Nanobody binding to a bacterial SRPBCC domain-containing protein

The nanobody covers a patch of a bacterial SRPBCC domain-containing protein where loops run between a helical stretch and the strands of a sheet. Acidic side chains lie among prolines, a valine and phenylalanines on this surface.

Target sequence: MSAAGVETRTVTVEREIAHPAERIWRALTEPHLIAEWLMANDFVPEAGHRFGLKAEWGDLNCEVLEIEPERTLAYRWAGLGLDSVVTWTLTPVAGGTRLTMVQTGFLPEQKLAYHGARAGWPRFLDRLETVLAGLG

Starting nanobody: QVQLQESGGGLVQPGGSLRLSCAASGFTFSSAFMYWVRQAPEKGLEWVSTISADGSYTYYKDSVKGRFTVSRDNAKNTLYLQMNSLKPEDAAQYYCAAATRSDGTISIYRGQGTQVTVSS

Predicted starting complex, target first:
């Protein structure tokens, strides 16, 4: 049965963070920092590069789709039936940066993955803010 | 059977230099991200530097930028750390670590370490 015409769900998480876009960009793109707040990885900041994320429940297969330094990072986030896209957007605001994460592509039957992402991303972002506070 | 063997540690004066090496075997070195981490007495592990599989991306802890240089020789399966302008706070056990990926599975390995002592 084709999934053509089936609408997908989206998870959006947004934070205004009291750090410059450059510092947040480091945390999103440097493998050692990604490992501190998200997952062990072999990320390369180049469009078209495939990388992995090591989750407790299995490994994710990812591919960089779009990269505009300090502005936009999008990558495919796939594994265990999920085929999604994560898009990060950094927008300058007074006193810092608005960080927006949008994950698209949750099929209606993927309720556990969808609700897991809704609960999990805020916790990842809490760790991200801790990592940012530790950058010297 | 993955092996990471660090060498090149020793005693040096402040301002001096050391070159660390890490000989690797048991995995496809040219496909692995490689790391240097360090641990001073009574402190946790501290990340120092990372280099991508083909060497095109390098990253450094802010306190070592401009003083340390990570490099790799994929033909010799060897990772290097050139440490210049050494300071007392750089004294630590230095470990080589690898993040390898096979069929989408990421595995992390760490060596036994080599001691760097900065006298004064």

All structures and outcomes here are computed rather than measured, with each effect drawn from a comparison of predicted interfaces. Numbering is sequential along each chain, not an antibody scheme. Every swap is in the binder, and each variant is built from and compared with the current lead, initially the starting nanobody.

Tyr59His with Arg101Trp greatly weakens predicted binding. In the lead, Tyr59 of CDR2 rests against target Glu30 and Pro31, while Arg101 of CDR3 lies on target Phe51 and forms a salt bridge with Asp42. The variant cannot be placed reliably, and the two swaps' effects cannot be separated.

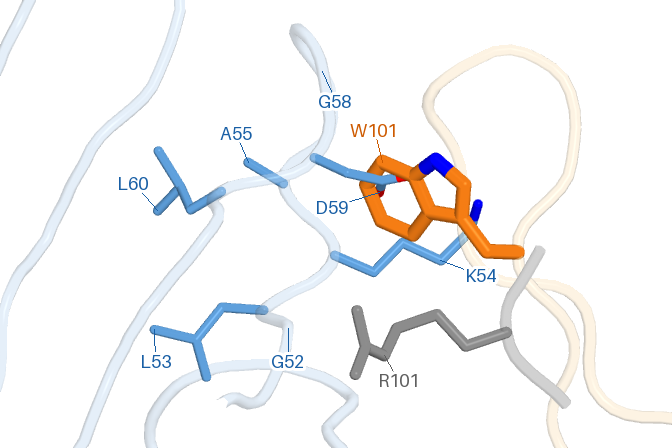
Arg101Trp laid onto the earlier pose near target Leu53, Lys54 and Asp59, with the old side chain gray, the new one orange and target residues blue. The close-ups each come from a single predicted structure, whose polar contacts are dashed; the discussion ignores those that don't recur across predictions.

If Arg101Glu is introduced, binding is expected to weaken sharply. An acid replaces the positive partner of target Asp42, probably turning attraction into repulsion, and no dependable binding mode emerges.

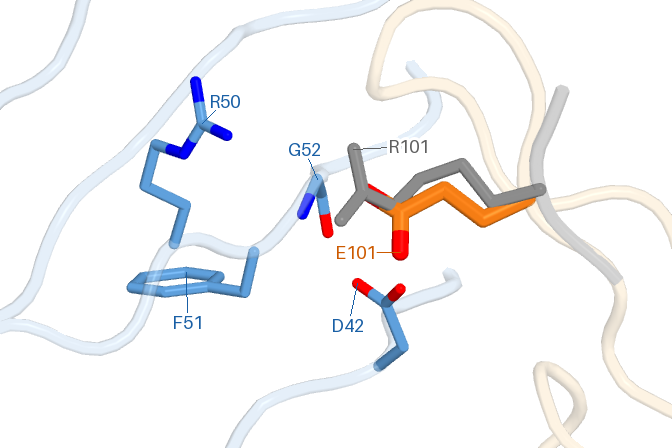
Arg101Glu on the earlier pose, with target Asp42, Arg50 and Phe51.

The binder is changed by Tyr59Arg, and severe impairment follows in the prediction. Arginine might seem suited to target Glu30, but the docking becomes uncertain. The flat ring against target Pro31 may matter more than a complementary charge.

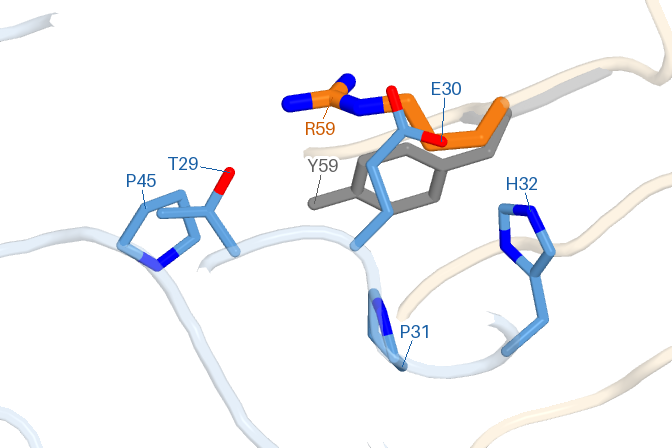
Tyr59Arg on the earlier pose, with target Glu30, Pro31 and His32.

The computed read on Tyr57Phe is a large loss in affinity. Tyr57 of CDR2 covers target Val44, Pro45 and Glu46, and hydrogen-bonds to that glutamate. Removing only the hydroxyl leaves the complex unsettled, which suggests that the polar tip matters in this lead.

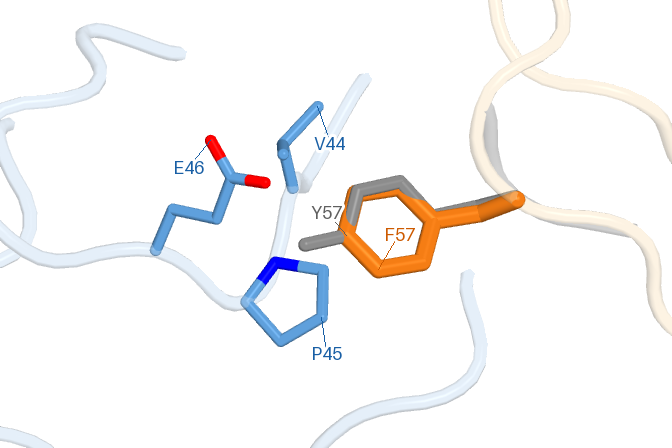
Tyr57Phe on the earlier pose, with target Val44, Pro45 and Glu46.

Tyr57Arg with Arg101Ile greatly weakens modelled binding. The pair removes both the ring over target Val44 and Pro45 and the charge facing Asp42. Either loss could explain why the binder finds no convincing position.

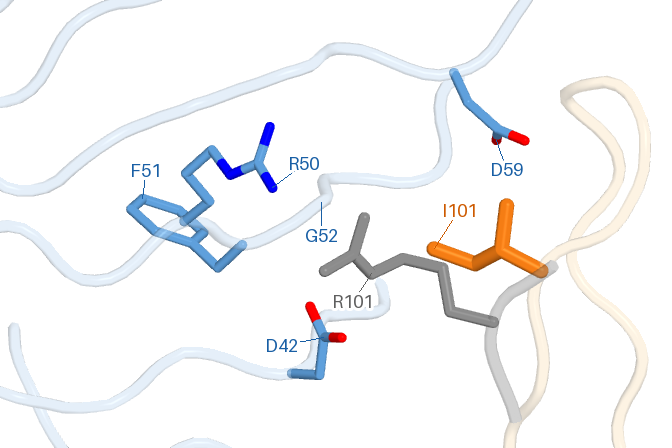
Arg101Ile on the earlier pose, with target Asp42, Arg50 and Phe51.

With Arg101Asn introduced, binding is predicted to fall steeply. Asparagine is polar but short and neutral, so it cannot reproduce the salt bridge to target Asp42. Its own contacts remain uncertain, but polarity alone appears insufficient.

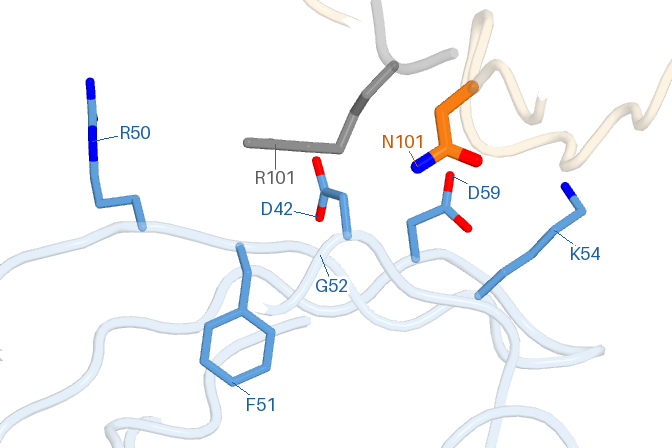
Arg101Asn on the earlier pose, with target Asp42, Phe51 and Gly52.

The binder takes Phe33Arg, and the predicted result is severe impairment. Phe33 of CDR1 sits against target Pro31, Asp42, Phe43 and Val44. The variant has no trustworthy placement, perhaps because burying a charge in this largely nonpolar spot costs more than the nearby acid repays.

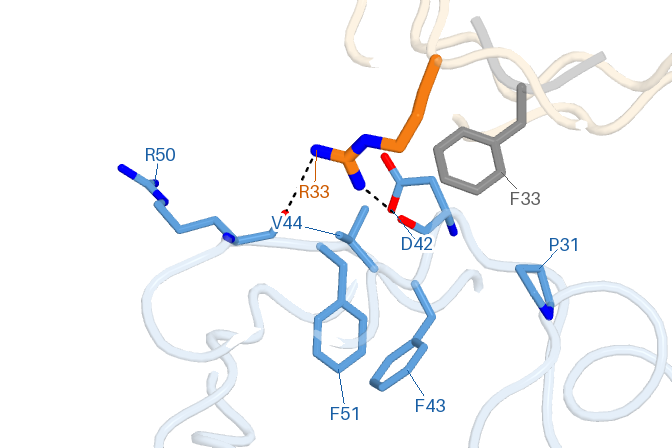
Phe33Arg with target Pro31, Asp42, Phe43 and Val44.

For Arg101Val, the prediction is a loss in affinity. Valine lacks the charge to pair with target Asp42 and probably the reach to cover Phe51. The setback is smaller than with glutamate or asparagine, but the modelled complex is too uncertain to show why.

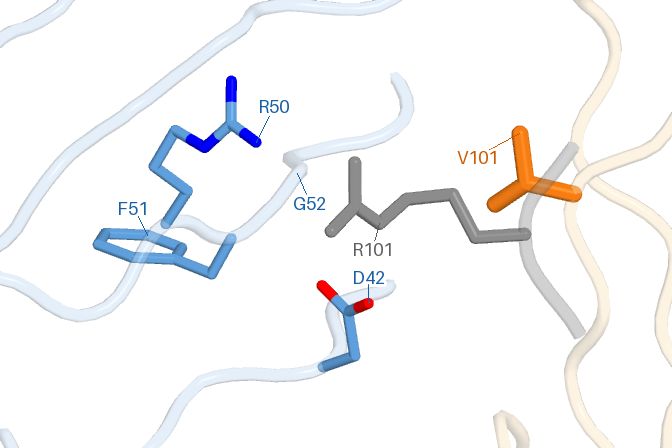
Arg101Val on the earlier pose, with target Asp42, Arg50 and Phe51.

Gly104Arg weakens predicted binding. Gly104 of CDR3 only grazes target Asp59 and Asn61, and with arginine the binder no longer docks clearly. Despite the acid nearby, the loop may need glycine's small size or backbone freedom.

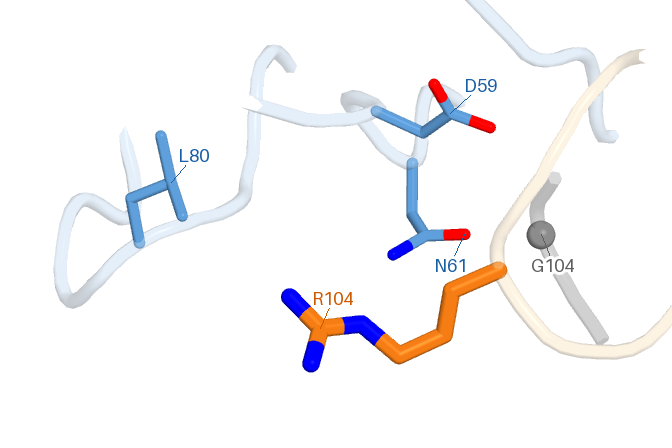
Gly104Arg with target Asp59, Asn61 and Leu80.

If Ile106Leu is introduced, binding is expected to improve greatly. This CDR3 residue keeps its backbone hydrogen bonds to target Lys54 and Asp59, while its packing shifts from Asn41, Gly52, Leu53 and Lys54 to Asn41 and Asp42. Leucine branches farther from the backbone, which may fit the target's loop better in this setting. The variant becomes the current lead.

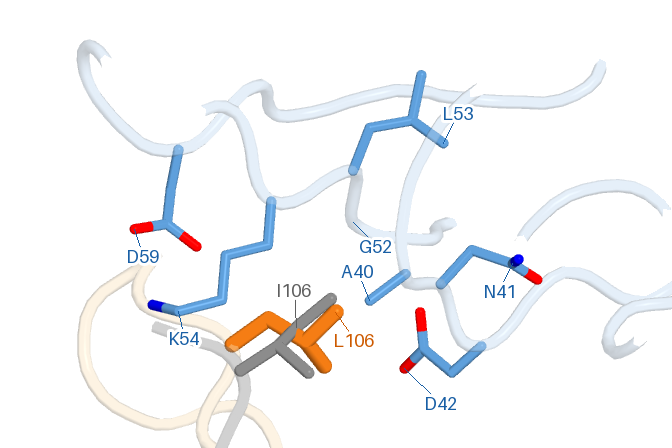
Ile106Leu with target Asn41, Asp42, Lys54 and Asp59.

The binder is changed by Phe33Tyr and Gly104Leu, and what follows is a large predicted impairment. One swap adds a hydroxyl near target Pro31, Phe43 and Val44, and the other adds bulk near Asp59 and Asn61. Crowding at either site is plausible, but no reliable structure emerges to distinguish them.

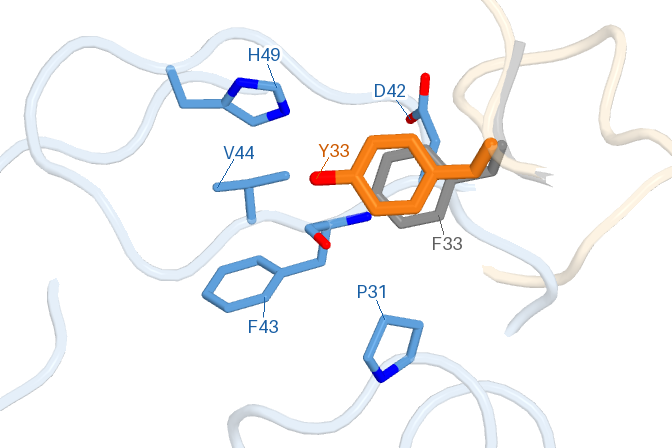
Phe33Tyr on the earlier pose, with target Pro31, Asp42, Phe43 and Val44.

The computed read on Ala99Leu is a gain in affinity. Alanine at this CDR3 position hardly reaches target Asn41, whereas leucine presses against Asn41 and Asp42, probably filling spare room. Binder Tyr35 gains a hydrogen bond to the backbone of target Asn41, and binder Leu106 trades its contact with Asn41 for Gly52 and Leu53. The current lead now carries Leu99 and Leu106.

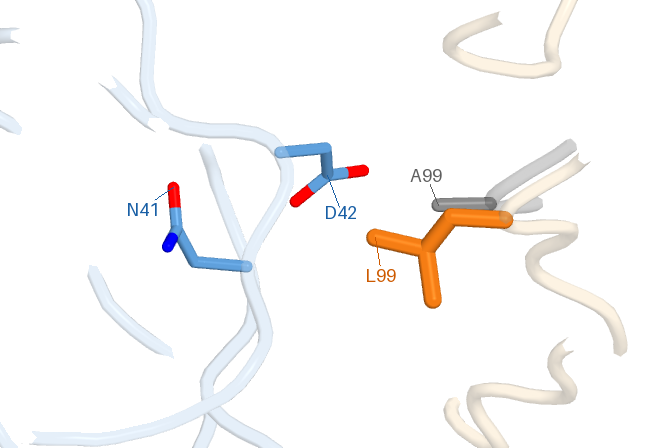
Ala99Leu with target Asn41 and Asp42.

Phe33Met with Leu106Ile improves predicted binding. Methionine keeps contact with target Pro31 and Asp42 but gives up Phe43 and Val44. The restored isoleucine holds both backbone hydrogen bonds and adds target Asp59 to the packing on Gly52, Leu53 and Lys54. Elsewhere, binder Leu99 reaches target Ala40, and binder Arg101 gains packing on target Asp42 and a hydrogen bond to the Arg50 backbone. Framework Asp62 loses its salt bridge with target Arg26. CDR3 may be seated more snugly, though neither swap can be credited alone. Both pass into the current lead.

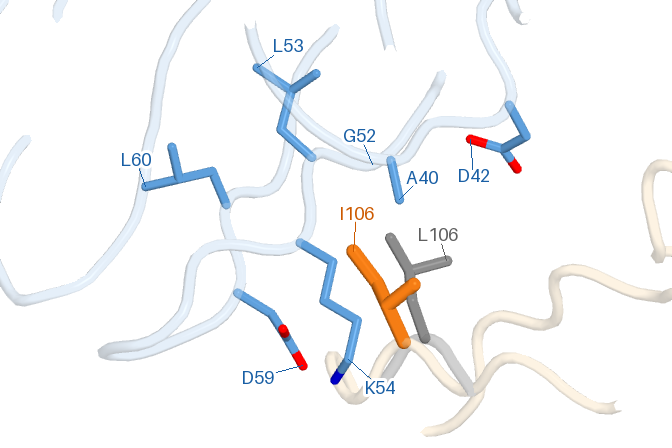
Leu106Ile with target Gly52, Leu53, Lys54 and Asp59.

If Tyr35Thr is introduced, binding is expected to stay about the same. In this lead, Tyr35 of CDR1 only brushes target Asn41, and threonine makes no lasting contact, so there seems little to lose. The lead keeps tyrosine.

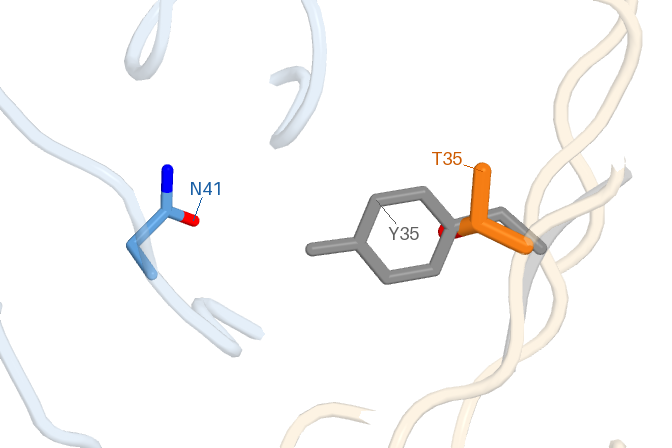
Tyr35Thr with target Asn41.

The binder takes Tyr59Phe and Arg101Gly, with severe impairment as the predicted result. The first removes a hydroxyl near target Glu30. The second removes the whole side chain that engages target Asp42, Arg50 and Phe51. The binder's placement becomes doubtful, in keeping with earlier losses of Arg101, and the hydroxyl's own contribution is unknown.

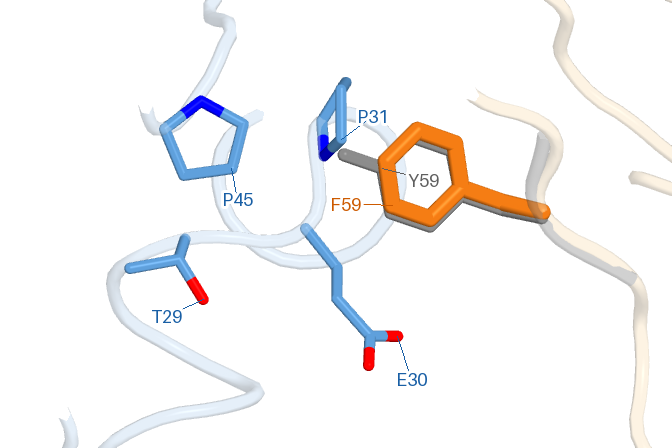
Tyr59Phe on the earlier pose, with target Glu30 and Pro31.

For Met33Lys with Arg101Ile, the prediction is a large loss in affinity. Lysine brings a charge to where methionine lies against target Pro31, and isoleucine forfeits the salt bridge to Asp42. No well-defined complex forms, so a positive charge at binder position 33 does not appear to stand in for Arg101.

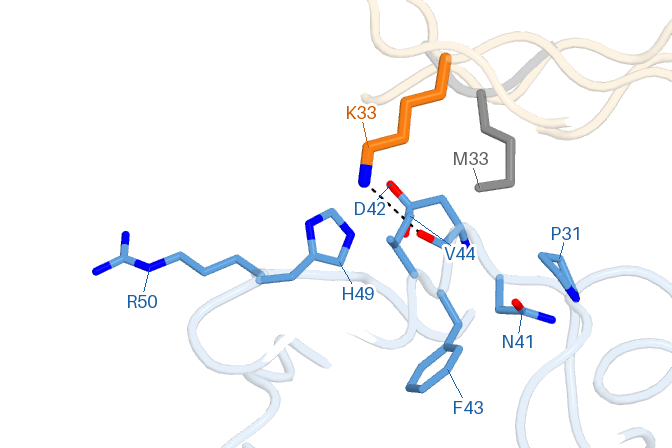
Met33Lys with target Pro31, Asp42, Phe43 and Val44.

The best design overall carries Phe33Met and Ala99Leu, with position 106 back at its original isoleucine. It is predicted to bind far better than the starting nanobody, and its interface is modelled with confidence.

Final nanobody: QVQLQESGGGLVQPGGSLRLSCAASGFTFSSAMMYWVRQAPEKGLEWVSTISADGSYTYYKDSVKGRFTVSRDNAKNTLYLQMNSLKPEDAAQYYCAALTRSDGTISIYRGQGTQVTVSS

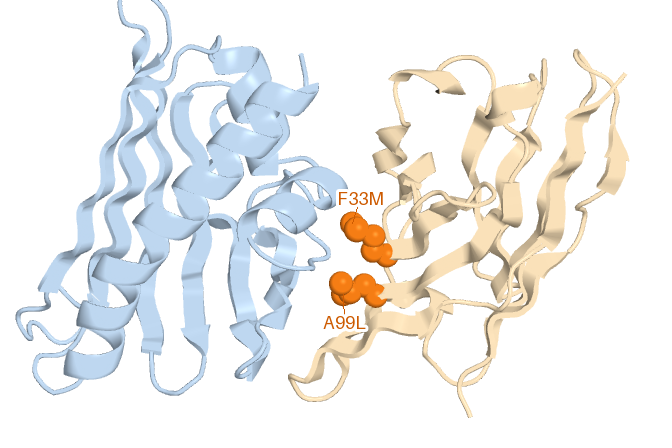
The final complex, with the target pale blue, the binder pale orange, and the Phe33Met and Ala99Leu side chains as orange spheres.

For this target, the predictions favor a binder that surrounds target Asp42 with nonpolar packing and supplies Arg101 as its charged partner. Leucine at binder position 99 covers target Ala40 to Asp42. Position 106 calls for a branched nonpolar residue whose backbone bonds to target Lys54 and Asp59, with the choice of leucine or isoleucine apparently depending on its neighbors. Methionine or phenylalanine suits position 33, against target Pro31.

The predictions also favor keeping binder Tyr57 and Tyr59 over target Pro45 and Pro31 respectively, although the final design lacks Tyr57's hydrogen bond to Glu46. Binder Trp47 and Ile108 contact target His32 and Lys54 respectively but are untested, and position 35 tolerates threonine. The changes to avoid, as modelled, are replacing Arg101, removing the Tyr57 hydroxyl, placing a positive charge at position 33 or 59, and adding a large side chain at Gly104.